A tryptophan on a β-strand marks this site on p53 and DNA damage-regulated protein 1 from Polyphaga, where a pair of strands lies beside helices bearing both greasy and charged side chains. The binder is a nanobody of 121 residues.

Target sequence: MSGDLDKSIIYLTEVEKLGQDILTQKETKLQLSNAQNKFREAYRALQDCHERKTWLKVGSVYVQLPVEECRGILKEEIDKVTIDIDNLYENIKDNVSKLRDLEHLPGIEGFRLKPMTGKEADAIHKAYGFK

Starting nanobody: EVQLVESGGGLVQAGGFLRLSCELRGSILSDYAMAWFRQAPGKEREFVAGMDSDTDYAEFVKGRFTISRDNAKSTVYLQMSSLKPEDTAIYFCARLIFLSSEGGLSLVQYWGRGTQVTVSS

Here is the predicted structure of the unmutated complex.
Amino acid sequence: MSGDLDKSIIYLTEVEKLGQDILTQKETKLQLSNAQNKFREAYRALQDCHERKTWLKVGSVYVQLPVEECRGILKEEIDKVTIDIDNLYENIKDNVSKLRDLEHLPGIEGFRLKPMTGKEADAIHKAYGFK
Amino acid sequence: EVQLVESGGGLVQAGGFLRLSCELRGSILSDYAMAWFRQAPGKEREFVAGMDSDTDYAEFVKGRFTISRDNAKSTVYLQMSSLKPEDTAIYFCARLIFLSSEGGLSLVQYWGRGTQVTVSS
Repeated sequence: MSGDLDKSIIYLTEVEKLGQDILTQKETKLQLSNAQNKFREAYRALQDCHERKTWLKVGSVYVQLPVEECRGILKEEIDKVTIDIDNLYENIKDNVSKLRDLEHLPGIEGFRLKPMTGKEADAIHKAYGFK
Repeated sequence: EVQLVESGGGLVQAGGFLRLSCELRGSILSDYAMAWFRQAPGKEREFVAGMDSDTDYAEFVKGRFTISRDNAKSTVYLQMSSLKPEDTAIYFCARLIFLSSEGGLSLVQYWGRGTQVTVSS
């Protein structure tokens, strides 16, 4: 009796953790995708810039740098964000697979019939972009 | 079509007050760092005040100028007090874009047309 309840609590806790991780990762990936789009917009704007120098904020200090150096900095940041997005994509796939495997384990399938909580449903709807 | 529209410039006596406004059009103000620069005739453009999560001020304006924003009006303000003749310049609004996720590196992407401030002695 006590051992069966403990296993049920552990299962529900793992399901909830995986779900929360997936939603958090999707939200982070969306934020990085938005940042990446803005970095690419800035990169294109520098290609159209006729001035040799532009202004950059570094910490609390404002300096002028050659446009080519600023384009190099942007390229590096775009590459970093691209890597992070790719890593999140793979991590999301792994967590979805783990969640699917957990839902099909023998002796635990009864819990897959429980309705999703309102918080979980709301988070999934937000993550899939009812925008 | 991002646009920055400065207003509020004019002629003021030394020791006076002036409030500049900069309306950001075509973007969501809260997504960007904003700054004011100035350029006196025959001189290079120089930083005055900037705002992201914190505020930054050039040393020559500390305690006299205050930058603020109203996201609902998509407007950034520069409240200038204790104005001096050496503050005479064209004041430009600038929109910055973050170059890193930490927010410690930003690039000026767009400039406004500027508004003239003239401080008479």

Numbering runs sequentially along each chain and follows no antibody scheme. All structures and outcomes here come from computed predictions, with no affinity measured. Each candidate is made from, and compared with, the incumbent, meaning the best design so far. Changes are always to the binder.

Would you expect proline in place of Ser100, arginine in place of Ser101, isoleucine in place of Leu105 and histidine in place of Tyr110 to help engage the target? Within CDR3, Ser100 has no steady partner, Ser101 grazes target Glu77, Leu105 rests on target Leu56, and Tyr110 brushes target Glu41.

Result: Yes, predicted binding improves greatly, and this becomes the incumbent. Arg101 lies along target Glu77, Lys80 and Val81 and forms salt bridges to target Glu77 and Asp84, while Ile105 meets target Val58 and Ile73. Pro100 and His110 touch little. A long cation plausibly suits this acidic helix, though no change is isolated.

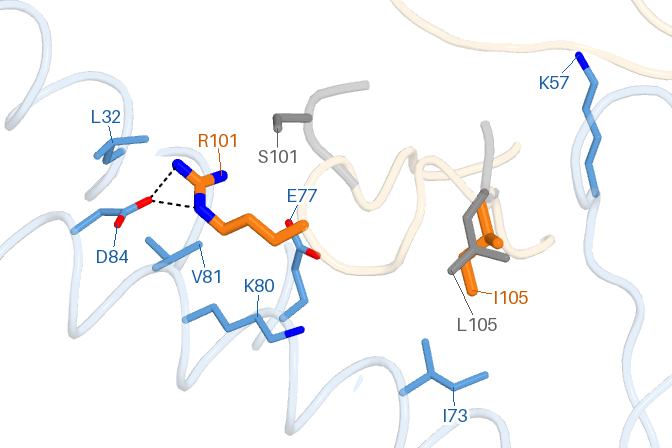
Arginine in place of Ser101 and isoleucine in place of Leu105 near target Ile73, Glu77 and Asp84, with old side chains gray, new ones orange and target residues blue. The close-ups each come from a single predicted structure, whose polar contacts are dashed; the text goes by what most predictions agree on, which may be fewer bonds.

In which direction does aspartate in place of Phe98 push predicted binding? This CDR3 ring only skims target Phe39.

Result: Sharply downward in the prediction. Asp98 also skims that residue, but binder Leu99 loses target Leu74, and binder Arg101 loses target Val81. New contacts elsewhere do not compensate. The ring may support the loop's shape.

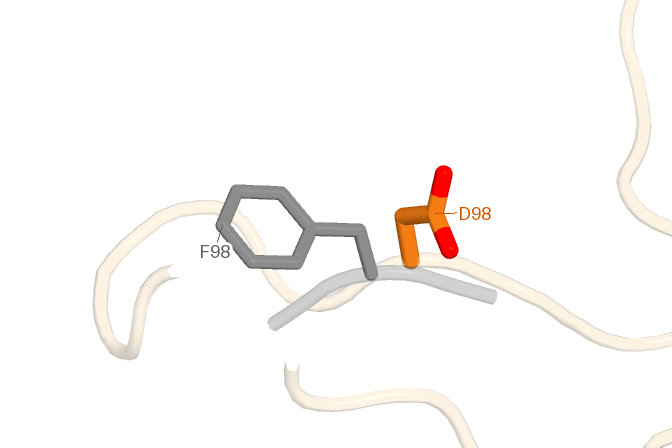
Aspartate in place of Phe98, with no target residue close enough to draw.

What is your estimate for lysine in place of Tyr32, phenylalanine in place of Ile97, serine in place of Pro100 and glycine in place of Arg101? Tyr32 in CDR1 grazes target Lys38, Ile97 sits against target Lys38, Phe39 and Ala42, Pro100 brushes target Phe39 and Glu77, and Arg101 bridges the acidic helix.

Result: They are predicted to impair binding severely, and no reliable complex is modelled. Losing arginine's charge and loosening the loop are plausible causes.

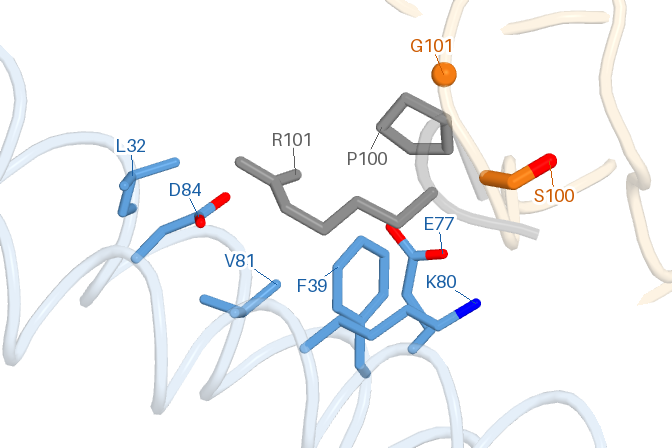
Glycine in place of Arg101 and serine in place of Pro100 near target Phe39, Glu77 and Asp84.

Is a candidate with glutamate in place of Asp52, serine in place of Arg101, aspartate in place of Ile105 and valine in place of Ser106 predicted to bind more strongly? Asp52 in CDR2 forms a salt bridge with target Lys57, and Ser106 bonds to that lysine backbone to backbone. Arg101 holds the acidic helix, and Ile105 contacts target Val58 and Ile73.

Result: No, predicted binding is far weaker, with no dependable placement. Besides removing the arginine, this puts a charge against greasy side chains, which is probably costly.

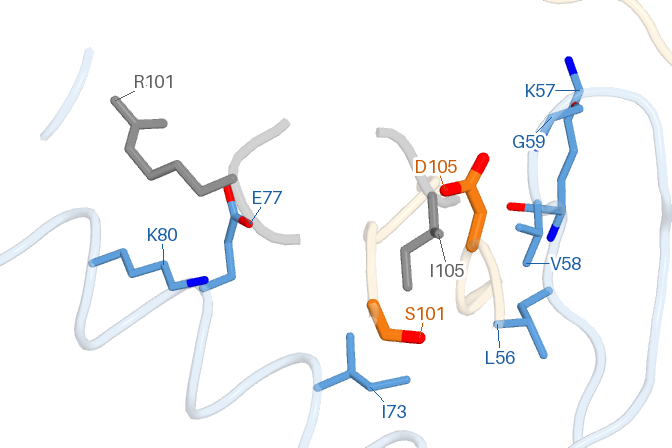
Serine in place of Arg101 and aspartate in place of Ile105 near target Val58, Ile73 and Glu77.

Would leucine in place of Ala35, glutamate in place of Asp52, glutamine in place of Arg101 and isoleucine in place of Val108 help? Ala35 in CDR1 touches target Tyr62, Asp52 pairs with target Lys57, Arg101 with target Glu77 and Asp84, and Val108 meets target Trp55 through backbone and side chain.

Result: No, they are predicted to hinder engagement greatly, leaving the docking uncertain. Glutamine cannot form salt bridges, though crowding from the other changes might also contribute.

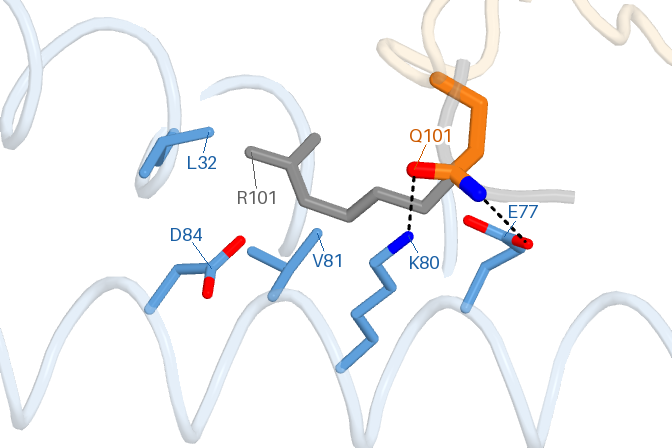
Glutamine in place of Arg101 near target Glu77, Lys80 and Asp84.

Which way do valine in place of Asp56, aspartate in place of Ile97, tryptophan in place of Phe98 and tyrosine in place of Ser106 push modelled binding? Asp56 in CDR2 contacts target Lys57 and Ser60, Ile97 covers target Lys38, Phe39 and Ala42, Phe98 skims target Phe39, and Ser106 bonds to the backbone of target Lys57.

Result: Downward, by prediction, and the binder shifts. Val56 meets target Ser60 and Tyr62, and Tyr106 keeps the backbone bond, but Asp97 finds no steady partner and binder Arg101 loses its backbone bonds to the helix. Giving up isoleucine's greasy contact may be part of the cost.

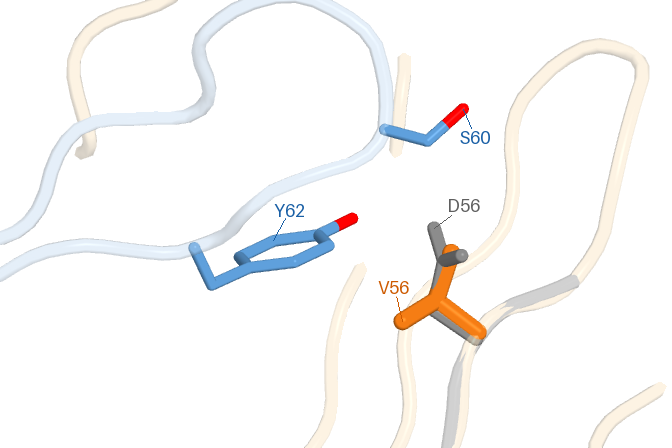
Valine in place of Asp56 beside target Ser60 and Tyr62.

Does serine in place of Glu102 improve, impair or maintain predicted binding? This CDR3 glutamate touches target Ile73 and forms a salt bridge with target Lys80, while lying close to target Glu76 and Glu77.

Result: It is predicted to improve binding, and the candidate becomes the incumbent. Ser102 keeps a backbone hydrogen bond to target Glu77 and adds another through its side chain. Relief of like-charge repulsion apparently outweighs the lost salt bridge.

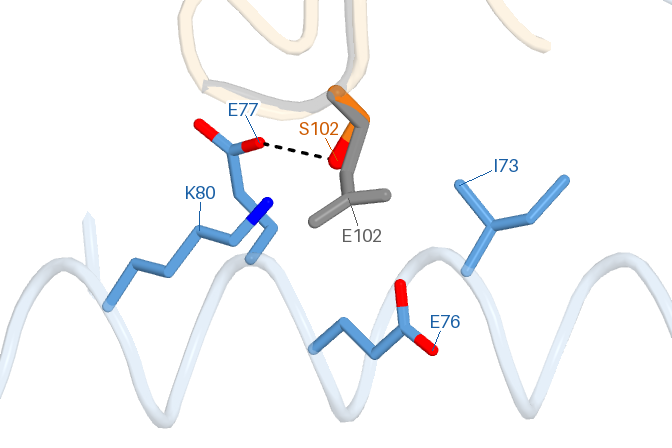
Serine in place of Glu102 near target Glu76, Glu77 and Lys80.

Is the candidate with lysine in place of Pro100 predicted to bind more strongly? The proline only brushes target Phe39 and Glu77.

Result: No, it is predicted to bind far more weakly, although Lys100 lies against target Glu77. The contacts do not explain this; proline's rigidity may hold CDR3 in a useful shape.

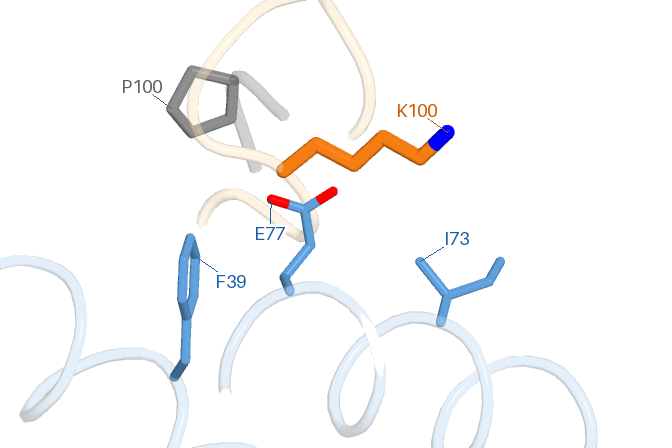
Lysine in place of Pro100 near target Phe39, Ile73 and Glu77.

Would you expect glycine in place of Asp52 to help engagement? The aspartate forms a salt bridge with target Lys57.

Result: No, modelled engagement seems unaffected, so the incumbent stays. Gly52 has no lasting contact, while binder Phe37 gains target Tyr62 and binder Val108 bonds to target Thr54. The bridge appears dispensable.

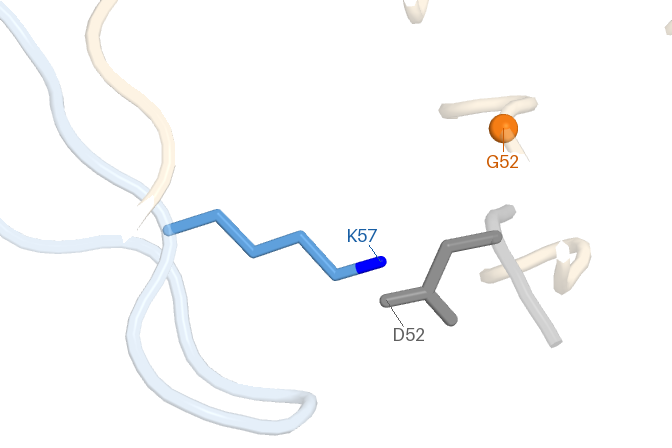
Glycine in place of Asp52 beside target Lys57.

In which direction do leucine in place of Asp52, aspartate in place of Leu99 and threonine in place of Ile105 push computed binding? Asp52 pairs with target Lys57, Leu99 nestles among target Phe39, Leu74 and Glu77, and Ile105 contacts target Val58 and Ile73.

Result: Steeply downward in the prediction, with no trustworthy docking. Since Asp52 seems expendable, suspicion falls on making the greasy CDR3 positions polar, especially with an acid beside target Glu77.

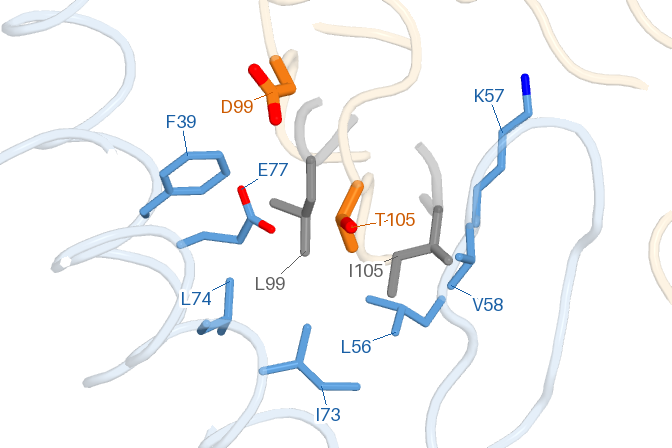
Threonine in place of Ile105 and aspartate in place of Leu99 near target Val58, Ile73, Leu74 and Glu77.

What would you estimate for alanine in place of Leu107? This CDR3 leucine reaches target Cys70 and Leu74.

Result: It is expected to impair binding. Ala107 merely grazes target Trp55 and Leu56, suggesting that a methyl group is too short to fill the greasy space between strand and helix.

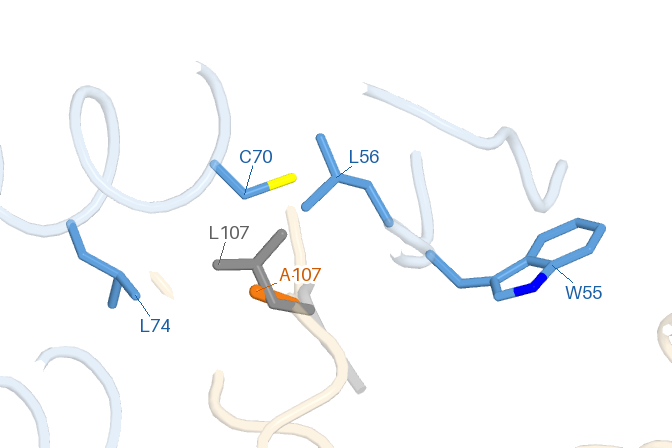
Alanine in place of Leu107 near target Trp55, Leu56, Cys70 and Leu74.

Is stronger binding predicted with valine in place of Leu99, lysine in place of Pro100, and histidine in place of both Ser102 and Val108? Leu99 contacts target Phe39, Leu74 and Glu77, Pro100 brushes that patch, Ser102 bonds to target Glu77, and Val108 lies against target Trp55.

Result: No, much weaker binding is predicted, and the model settles on no credible arrangement. Lys100 was damaging alone and could account for this, leaving the other changes hard to judge.

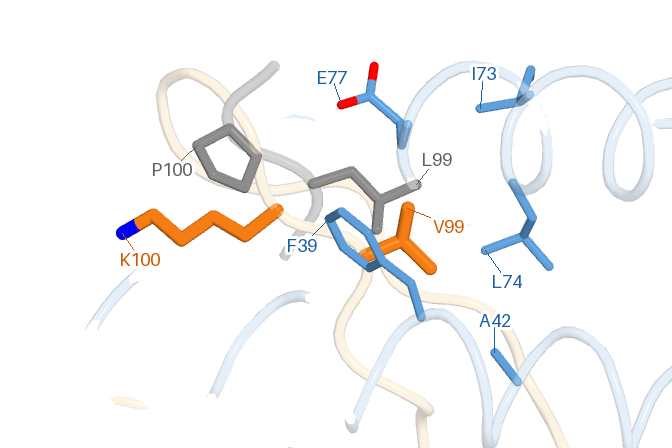
Valine in place of Leu99 and lysine in place of Pro100 near target Phe39, Leu74 and Glu77.

Would isoleucine in place of Met51, tryptophan in place of Phe98 and asparagine in place of Ser102 help? Met51 in CDR2 grazes target Tyr62, Phe98 skims target Phe39, and Ser102 hydrogen-bonds to target Glu77.

Result: No, they should hinder predicted engagement. Trp98 adds no firm contact, and neither Ile51 nor Asn102 holds a partner. The lost bonds to target Glu77 may matter, though the changes are not separated.

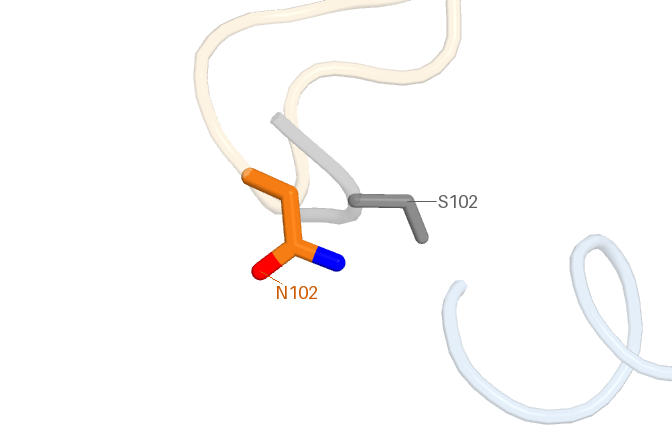
Asparagine in place of Ser102, with no target residue near enough to draw.

Which way do phenylalanine in place of Gly50, arginine in place of Ser106 and alanine in place of Val108 push modelled binding? Gly50 in CDR2 brushes target Tyr62. Ser106 and Val108 make backbone bonds to target Lys57 and Trp55 respectively, and the valine also rests on the tryptophan.

Result: Upward, by prediction, making this the incumbent. The backbone pairing survives, Phe50 and Arg106 lie against target Lys57, and Ala108 bonds to target Thr54. Binder His110 bonds to target Glu41, while binder Asp52 loses its salt bridge. The smaller alanine may let the strands sit closer, but the credit cannot be divided.

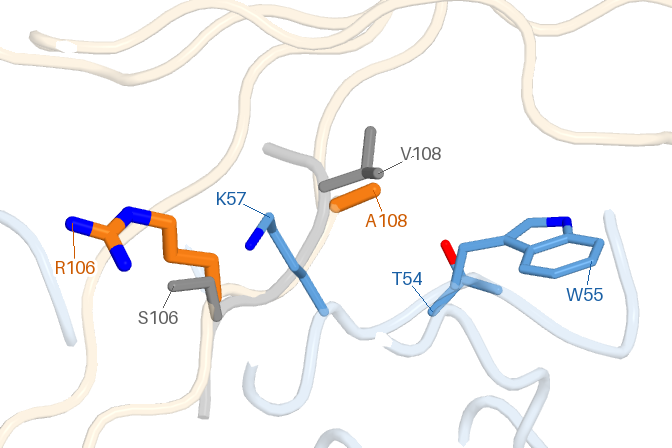
Alanine in place of Val108 and arginine in place of Ser106 along target Thr54, Trp55 and Lys57.

Does asparagine in place of Phe50 improve, impair or maintain predicted binding? The ring leans on target Lys57.

Result: It is predicted to maintain binding, and the incumbent stays. Asn50 only grazes target Lys57 and Tyr62, while binder Phe37 and Leu96 take up contact with the tyrosine. The ring seems optional, which points to position 106 or 108 for the preceding gain.

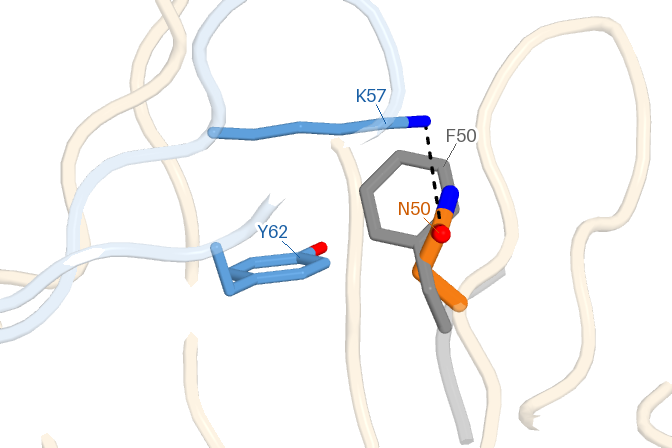
Asparagine in place of Phe50 near target Lys57 and Tyr62.

Is stronger binding predicted with valine in place of Tyr32, serine in place of Asp56, isoleucine in place of Leu99 and asparagine in place of Pro100? Tyr32 grazes target Lys38, Asp56 hydrogen-bonds to target Tyr62, Leu99 contacts target Phe39, Leu74 and Glu77, and Pro100 brushes that patch.

Result: No, predicted binding is far weaker. Ile99 moves toward target Ile73, Asn100 meets target Glu77, and Ser56 loses the hydrogen bond. Salt bridges from binder Asp31 to target Lys38 and binder Arg95 to target Glu41 disappear. Losing proline may again unsettle the loop, though other changes accompany it.

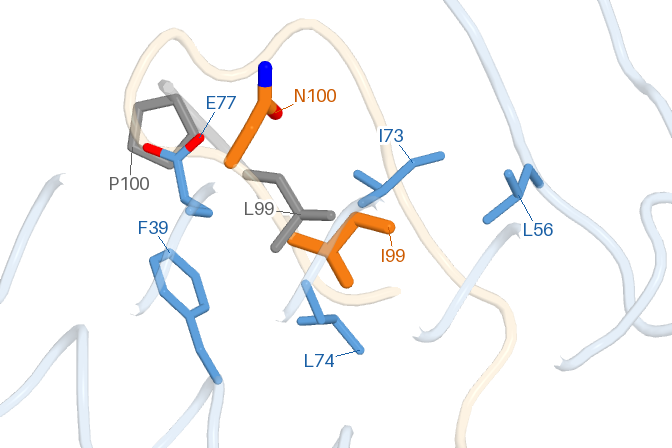
Isoleucine in place of Leu99 and asparagine in place of Pro100 near target Phe39, Ile73, Leu74 and Glu77.

The best design overall carries Phe50, Pro100, Arg101, Ser102, Ile105, Arg106, Ala108 and His110. Its interface is modelled confidently, and its predicted binding is far better than the starting nanobody's.

Final sequence: EVQLVESGGGLVQAGGFLRLSCELRGSILSDYAMAWFRQAPGKEREFVAFMDSDTDYAEFVKGRFTISRDNAKSTVYLQMSSLKPEDTAIYFCARLIFLPRSGGIRLAQHWGRGTQVTVSS

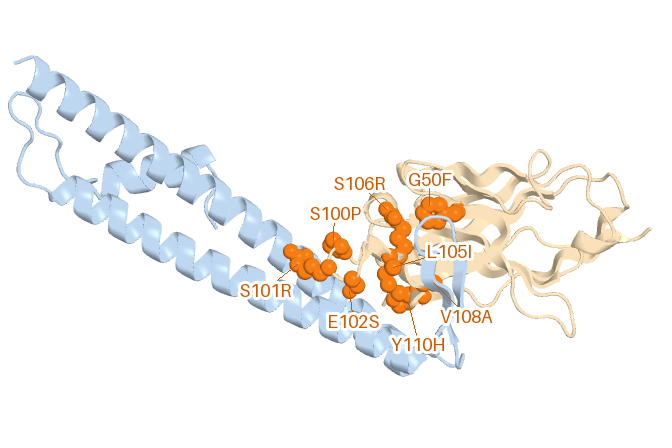
The whole final complex, with the target pale blue, the binder pale orange and side chains that differ from the start as orange spheres.

The predictions favor a CDR3 whose positions 106 and 108 pair backbone to backbone with target Lys57 and Trp55, while framework Phe37, Phe47 and Trp111 cover target Trp55 and Tyr62. They favor aliphatic side chains at binder positions 97, 99, 105 and 107, facing target Phe39, Ala42, Leu56, Val58, Ile73 and Leu74, although only Leu107 is tested alone. At the acidic helix they favor arginine at binder position 101 and a small, neutral hydrogen-bond donor at 102. Binder Phe98 and Pro100 appear worth keeping despite their light contact, whereas positions 50 and 52 show some tolerance. The predictions disfavor acids near target Glu76 and Glu77, polar or shortened side chains in the greasy groove, and trading the proline for an extra contact.